# Reading a nanobody interface on cytidine deaminase

The target is a cytidine deaminase from Pseudonocardiaceae, a type of enzyme that converts cytidine to uridine. Its site combines the start of a helix near the N-terminus with several strands and neighbouring loops. The binder is a nanobody of 113 residues.

Target sequence: MEILEKLRSIAVDTARNAYVPYSEFPVGAAAATSTGEIYRGCNIENASFGMTLCAEASLIGSLVSNGGEGIEVISCRTVAGVALAPCGRCRQMIMEIAGPACLVDLGEELVRLDTLLPVAFTGRDMDIETTLKNGKWNPSNGN

Starting nanobody sequence: DVQLQASGGGSVQAGGSLRLSCVASQNISDFFSIGWYRQVPGSQRERVALIIDDYIDYAGSVEGRFTISRDNAKNSIYLQMNNLKPEDSAVYYCRALDDGPYWGQGTQVTVSS

This is the structural model for those sequences.
Amino acid sequence: MEILEKLRSIAVDTARNAYVPYSEFPVGAAAATSTGEIYRGCNIENASFGMTLCAEASLIGSLVSNGGEGIEVISCRTVAGVALAPCGRCRQMIMEIAGPACLVDLGEELVRLDTLLPVAFTGRDMDIETTLKNGKWNPSNGN
Amino acid sequence: DVQLQASGGGSVQAGGSLRLSCVASQNISDFFSIGWYRQVPGSQRERVALIIDDYIDYAGSVEGRFTISRDNAKNSIYLQMNNLKPEDSAVYYCRALDDGPYWGQGTQVTVSS
Repeated sequence: MEILEKLRSIAVDTARNAYVPYSEFPVGAAAATSTGEIYRGCNIENASFGMTLCAEASLIGSLVSNGGEGIEVISCRTVAGVALAPCGRCRQMIMEIAGPACLVDLGEELVRLDTLLPVAFTGRDMDIETTLKNGKWNPSNGN
Repeated sequence: DVQLQASGGGSVQAGGSLRLSCVASQNISDFFSIGWYRQVPGSQRERVALIIDDYIDYAGSVEGRFTISRDNAKNSIYLQMNNLKPEDSAVYYCRALDDGPYWGQGTQVTVSS
């Protein structure tokens, strides 16, 4: 089985576990790290809608808490196997952990995260003095 | 246990070409991803080119000049580097990813102006 097919299957299977009593729209995500580990997540809704976690957010929580580093490729799917692009909030969350070169599976193509989230707010923006003095972008994590 | 042996580095003038080769001890068609990385002293390794299944990604700084390829029959991964620039000078590493990363030994590329 191709590696992308494996990730997509895991995303679909994980979507079946989603907690979605309000939307009834289950979504799953699967990602491979730079060290070959696979992590998964599903959306977890909340009655306070702003508290809802997307599938990618729960995946990142699991990845970080288990000591994973970076994401080489991530795929997000409905239970029916339909590819989903990450929402804007999730693009920002993925950018923080994986960086601009992370590949996002949109179904018919893999697309770099920095294409989906150009000019992202990063840790470099928090180091304003260094940015102004040096004029150089300083990726804090090249995962 | 996968072993990777890289070769093909050397010294070349700006505008020149080099071809890097990396031979794996076992079947490269089974890896999650295969690619080339480079490292300048004092910096982190940066990904130069990556193959996942049928998809290829290049760093923006090398796109149009470098070409990654593979030959599954020879268990080999190649990096054709054209129109080399001094900023391409680095140690180049091949990598295969499966249940862990496997790295080749580095091969030095030096581009003089």

All structures and outcomes here come from computation, and none from measurement. Residues are numbered sequentially along each chain, without an antibody numbering scheme. Each trial makes a replacement in the parent, meaning the best design so far, and is judged against it.

## 1. D53->F

Q: The binder's D53, in CDR2, lies against the target's E2 despite their shared negative charge, and hydrogen-bonds to the backbone of target L4. Is the D53->F variant predicted to be better, worse or tied?

A: Much worse. The variant has no reliably modelled position on the target, so its contacts are unknown. A phenyl ring cannot accept a backbone hydrogen bond as a carboxylate can, which may outweigh any relief from repulsion.

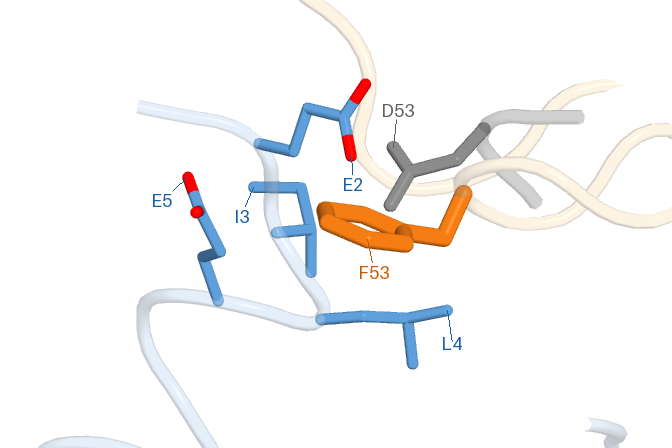
D53->F is overlaid on the parent's pose, with the old side chain gray, the new one orange, and target E2, I3, L4 and E5 blue. Dashes in these pictures mark polar contacts in a single prediction; the text follows the consensus of the predictions, so the two can differ.

## 2. D53->V

Q: Valine puts a small, branched hydrocarbon where the same aspartate meets target E2 and the L4 backbone. Is D53->V favourable or unfavourable for predicted binding?

A: Strongly unfavourable. Again, no dependable complex emerges. Since valine is small, the loss of aspartate's polar group looks a likelier cause than bulk alone.

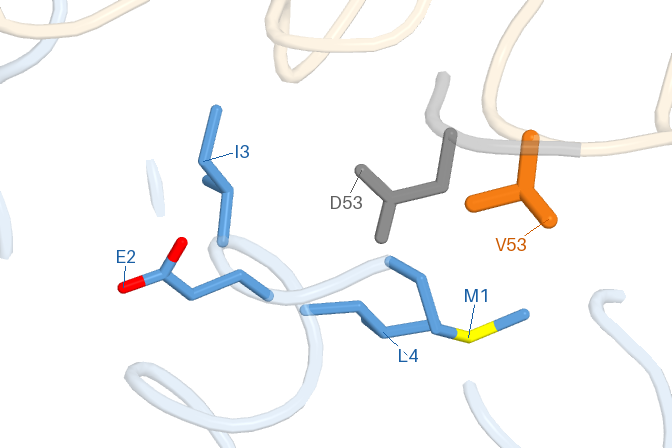
D53->V is shown beside target M1, E2, I3 and L4.

## 3. D57->N

Q: The binder's D57, in CDR2, rests against target L103 and R112 and forms a salt bridge with the arginine. In modelled binding, is D57->N an improvement or a regression?

A: A large regression. The variant cannot be placed with confidence. Asparagine keeps roughly the shape of aspartate but has no charge, which suggests that the attraction to R112 matters.

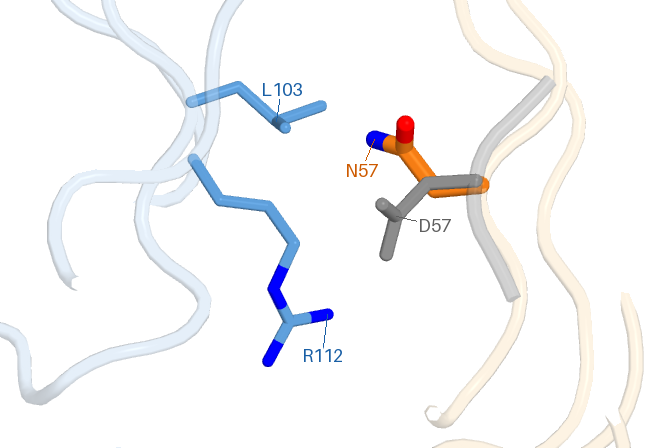
D57->N is superimposed on the parent's pose near target L103 and R112.

## 4. L50->N

Q: The binder's L50, in CDR2, sits against target E72. Is L50->N expected to gain affinity?

A: No, predicted affinity falls. N50 hydrogen-bonds to E72, but the nanobody sits differently on the target. A polar group here may draw the interface away from a better arrangement.

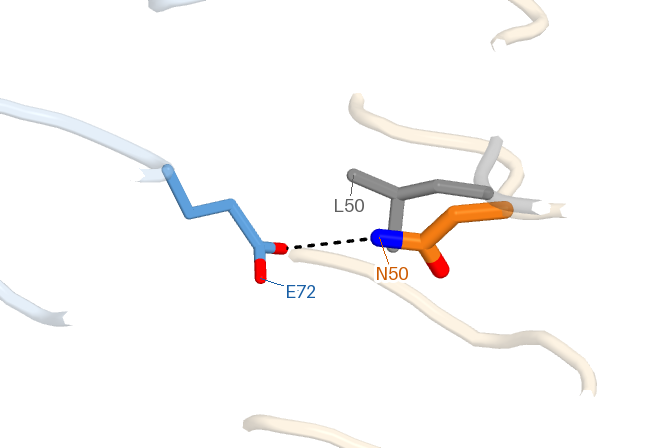
L50->N is shown near target E72, with the parent laid onto the variant's pose.

## 5. D53->R

Q: Arginine reverses the charge of binder D53, which touches the acidic target E2 and bonds to the L4 backbone. Does D53->R leave the target more firmly bound in the prediction?

A: No, far less firmly. No convincing placement is found, so there is no evidence of pairing with E2. As with phenylalanine and valine, the loss of a compact hydrogen-bond acceptor is a plausible cause.

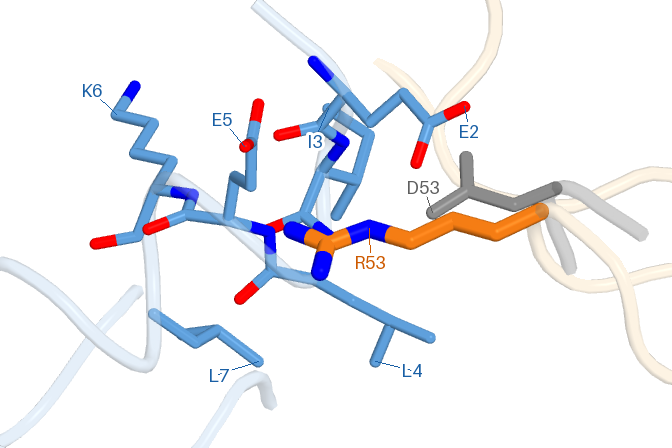
D53->R is overlaid on the parent's pose beside the target stretch from E2 to L7.

## 6. F32->W

Q: The binder's F32, in CDR1, nestles against target I3, A32 and V73. Which tag fits the prediction for F32->W: better, worse or tie?

A: Better, by a wide margin, and this variant becomes the parent. W32 keeps the contacts with target I3 and A32 and lies against E72 in place of V73. The larger indole ring probably covers this mostly nonpolar patch more fully.

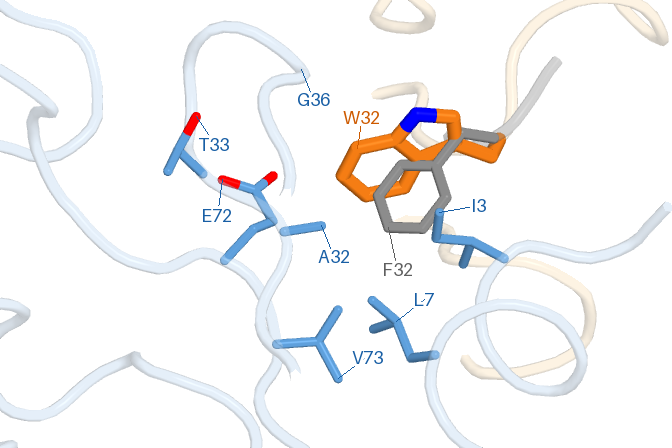
F32->W is shown among target I3, L7, A32, T33, G36, E72 and V73.

## 7. L97->I

Q: The binder's L97, in CDR3, lies along target S34, T35 and G36. Is L97->I favourable or unfavourable for computed binding?

A: Neither; it looks neutral, and the parent keeps leucine. I97 touches target S34 and E72, while binder S33 loses its hydrogen bond to E72. A hydrophobic side chain of the same size seems to serve about equally well, even with rearranged contacts.

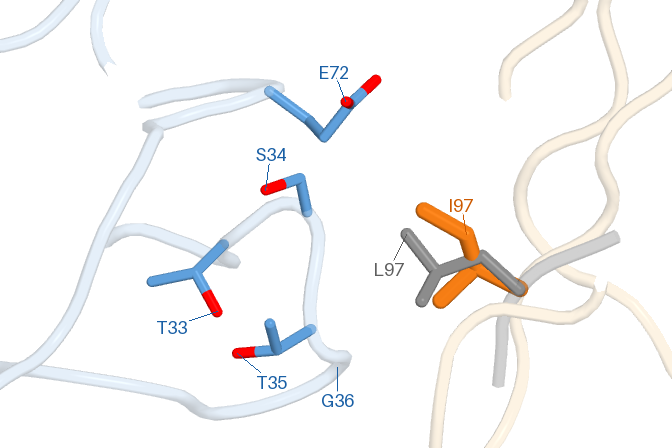
L97->I appears with target T33, S34, T35, G36 and E72.

## 8. I52->L

Q: In the parent, CDR2 residue I52 contacts target V73 and L103. For predicted binding, is I52->L an improvement or a regression?

A: An improvement, and it is carried forward alongside W32. L52 keeps those contacts and also reaches target I3 and L4, although binder Y55 loses contact with target E109. Leucine branches farther from the backbone, which may help it span the nonpolar side chains of both helix and strands.

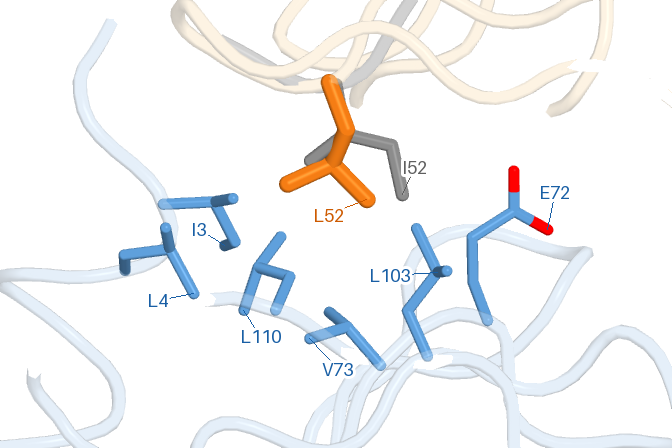
I52->L is shown among target I3, L4, E72, V73, L103 and L110.

## 9. S33->W

Q: The binder's S33, in CDR1, hydrogen-bonds to target E72. Does S33->W raise the modelled affinity?

A: No, modelled affinity drops sharply. W33 presses against target A32 and E72 without the hydrogen bond. Binder W32 leaves E72, both it and L97 gain contact with target G36, and binder R95 bonds to the backbone of target S34. These additions apparently cannot make up for losing serine's bond and disturbing W32.

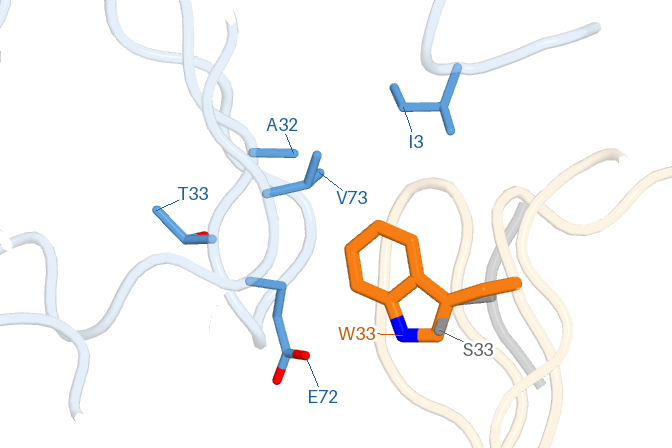
S33->W is drawn with target I3, A32, T33, E72 and V73.

## 10. L52->E

Q: The binder's L52 sits among target I3, L4, V73 and L103. Would L52->E be expected to hold the target more firmly than the parent does?

A: No, the predicted hold is far weaker. The modelling gives no trustworthy arrangement of the complex. Burying a carboxylate among hydrocarbon side chains, near the acidic target E72, is probably costly.

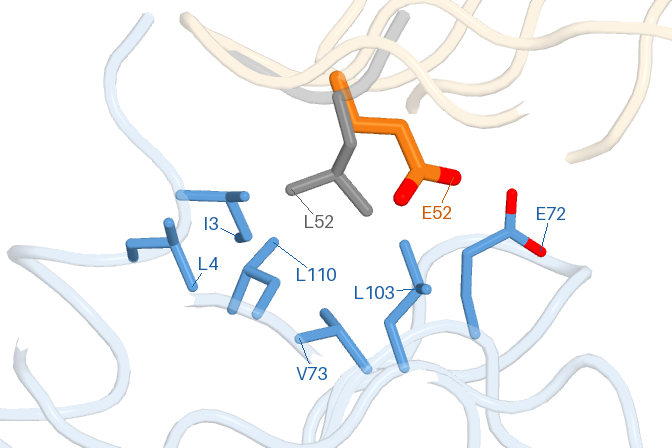
L52->E is laid onto the parent's pose among target I3, L4, E72, V73, L103 and L110.

## 11. G100->Q

Q: The binder's G100, in CDR3, only grazes target T35. Does the G100->Q variant come out better, worse or tied in the prediction?

A: Tied, so the parent is unchanged. Q100 merely brushes target T35 and G36. The position seems to lie at the rim, where a longer side chain has room but little to grip.

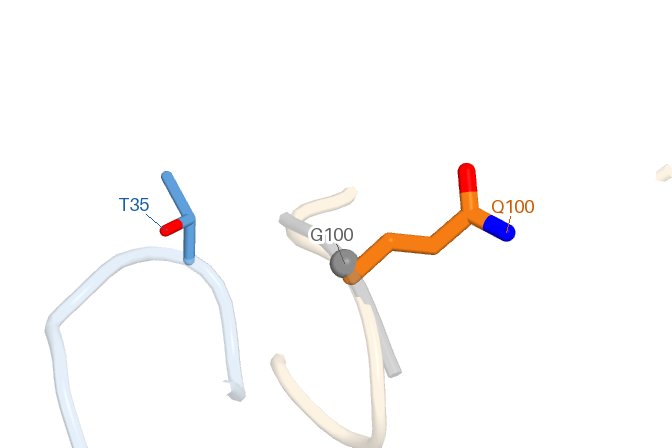
G100->Q is shown next to target T35.

## 12. L50->K

Q: In the current parent, L50 makes only glancing contact with target E72 and L103. Is L50->K predicted to be favourable or unfavourable for binding?

A: Strongly unfavourable. K50 forms a salt bridge with E72, but binder S33 loses its hydrogen bond to that residue. Binder R47 also loses its bond to the backbone of target A101, and binder D57 leaves target L103. As with asparagine, engaging E72 from this position seems to unsettle the surrounding interface.

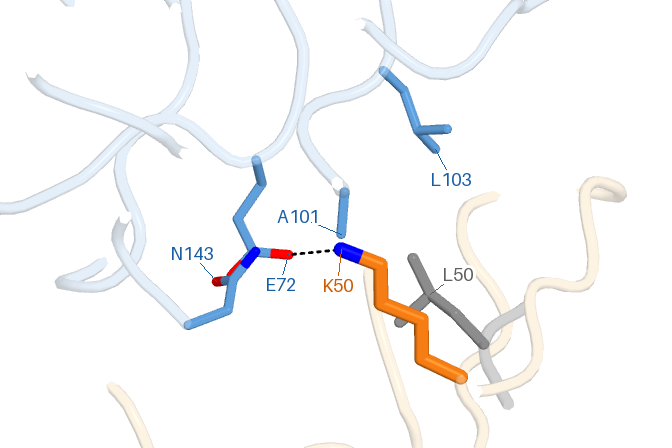
L50->K appears with target E72, A101, L103 and N143.

## 13. L97->G

Q: The binder's L97 now rests on target S34 and T35. Is L97->G, which removes the side chain, an improvement or a regression in computed binding?

A: A large regression. G97 retains only a faint contact with S34. Given that isoleucine is tolerated, this position probably needs enough bulk to cover the target loop, with some freedom in shape.

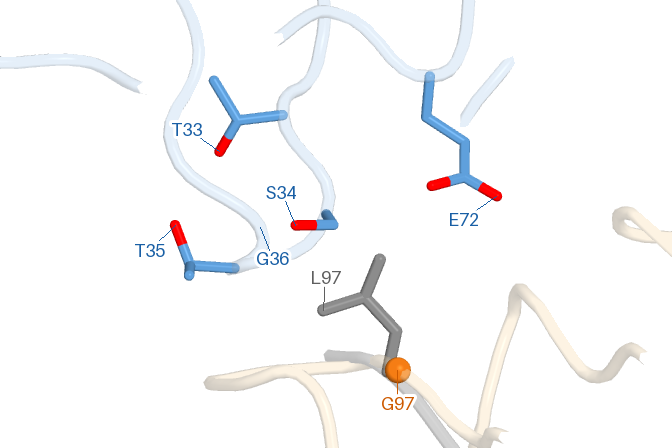
L97->G is shown beside target T33, S34, T35, G36 and E72.

## 14. D53->W

Q: In this parent, D53 touches target E2 and hydrogen-bonds to the backbone of target I3 and L4. Does D53->W bring a predicted gain in affinity?

A: No, it brings a large predicted loss. W53 lies against E2 and hydrogen-bonds to it, and binder D54 is no longer near that like charge, but the backbone bonds are gone. Together with the other replacements here, this suggests that bonding to the start of the helix matters more than easing repulsion.

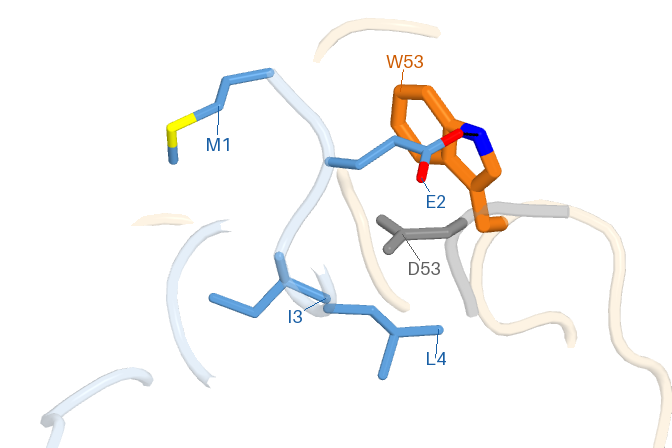
D53->W is drawn with target M1, E2, I3 and L4.

## 15. Y58->L

Q: The binder's Y58, in CDR2, scarcely reaches target R112. Is the target modelled as more firmly bound after Y58->L?

A: No, about as firmly, and the parent keeps tyrosine. L58 makes similarly slight contact with R112, so the aromatic ring appears to add little to the interface.

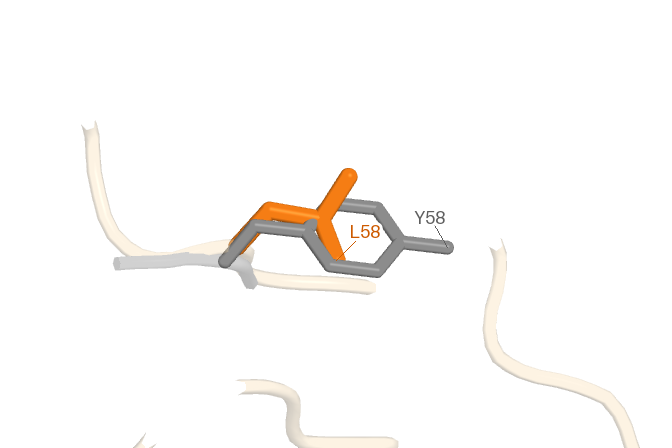
Y58->L is shown with no target residue near enough to draw.

## The resulting design and what the target favours

The best design carries F32->W and I52->L. Its predicted binding is far better than that of the starting nanobody, and its interface is modelled with confidence.

Final nanobody sequence: DVQLQASGGGSVQAGGSLRLSCVASQNISDFWSIGWYRQVPGSQRERVALILDDYIDYAGSVEGRFTISRDNAKNSIYLQMNNLKPEDSAVYYCRALDDGPYWGQGTQVTVSS

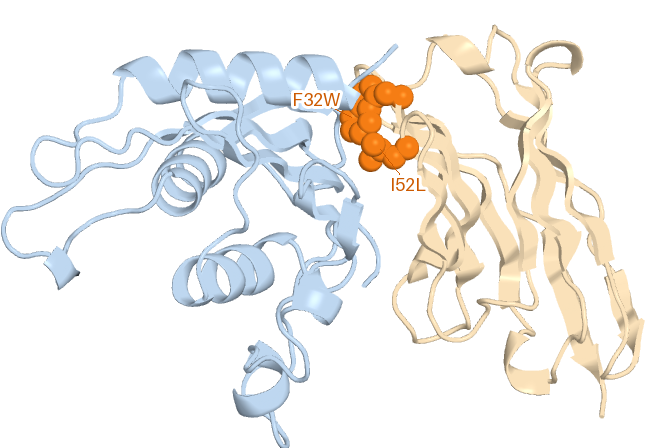
The whole final complex shows the target in pale blue and the binder in pale orange, with the side chains of binder W32 and L52 as orange spheres.

The predictions favour a well-fitted hydrophobic centre. Binder position 32 does best with the broad ring of tryptophan against target I3, A32 and E72, and position 52 with leucine against target I3, L4, V73 and L103. At binder position 97, leucine or isoleucine supplies the bulk that meets the target loop around S34.

Around that centre, they favour specific polar partners: aspartate at 53 for the backbone of target I3 and L4, aspartate at 57 for target R112, and a small hydrogen-bonding serine at 33 for target E72. In the final model, binder R47 and R95 also form salt bridges with E72. Binder positions 58 and 100 look peripheral, though each is tested with only one replacement.

The predictions argue against a negative charge at binder position 52, a bulky ring at 33, glycine at 97, and giving up either aspartate. They also favour leaving leucine at 50 over adding a polar partner for E72, since a new hydrogen bond or salt bridge can cost more in disturbed neighbours than it returns.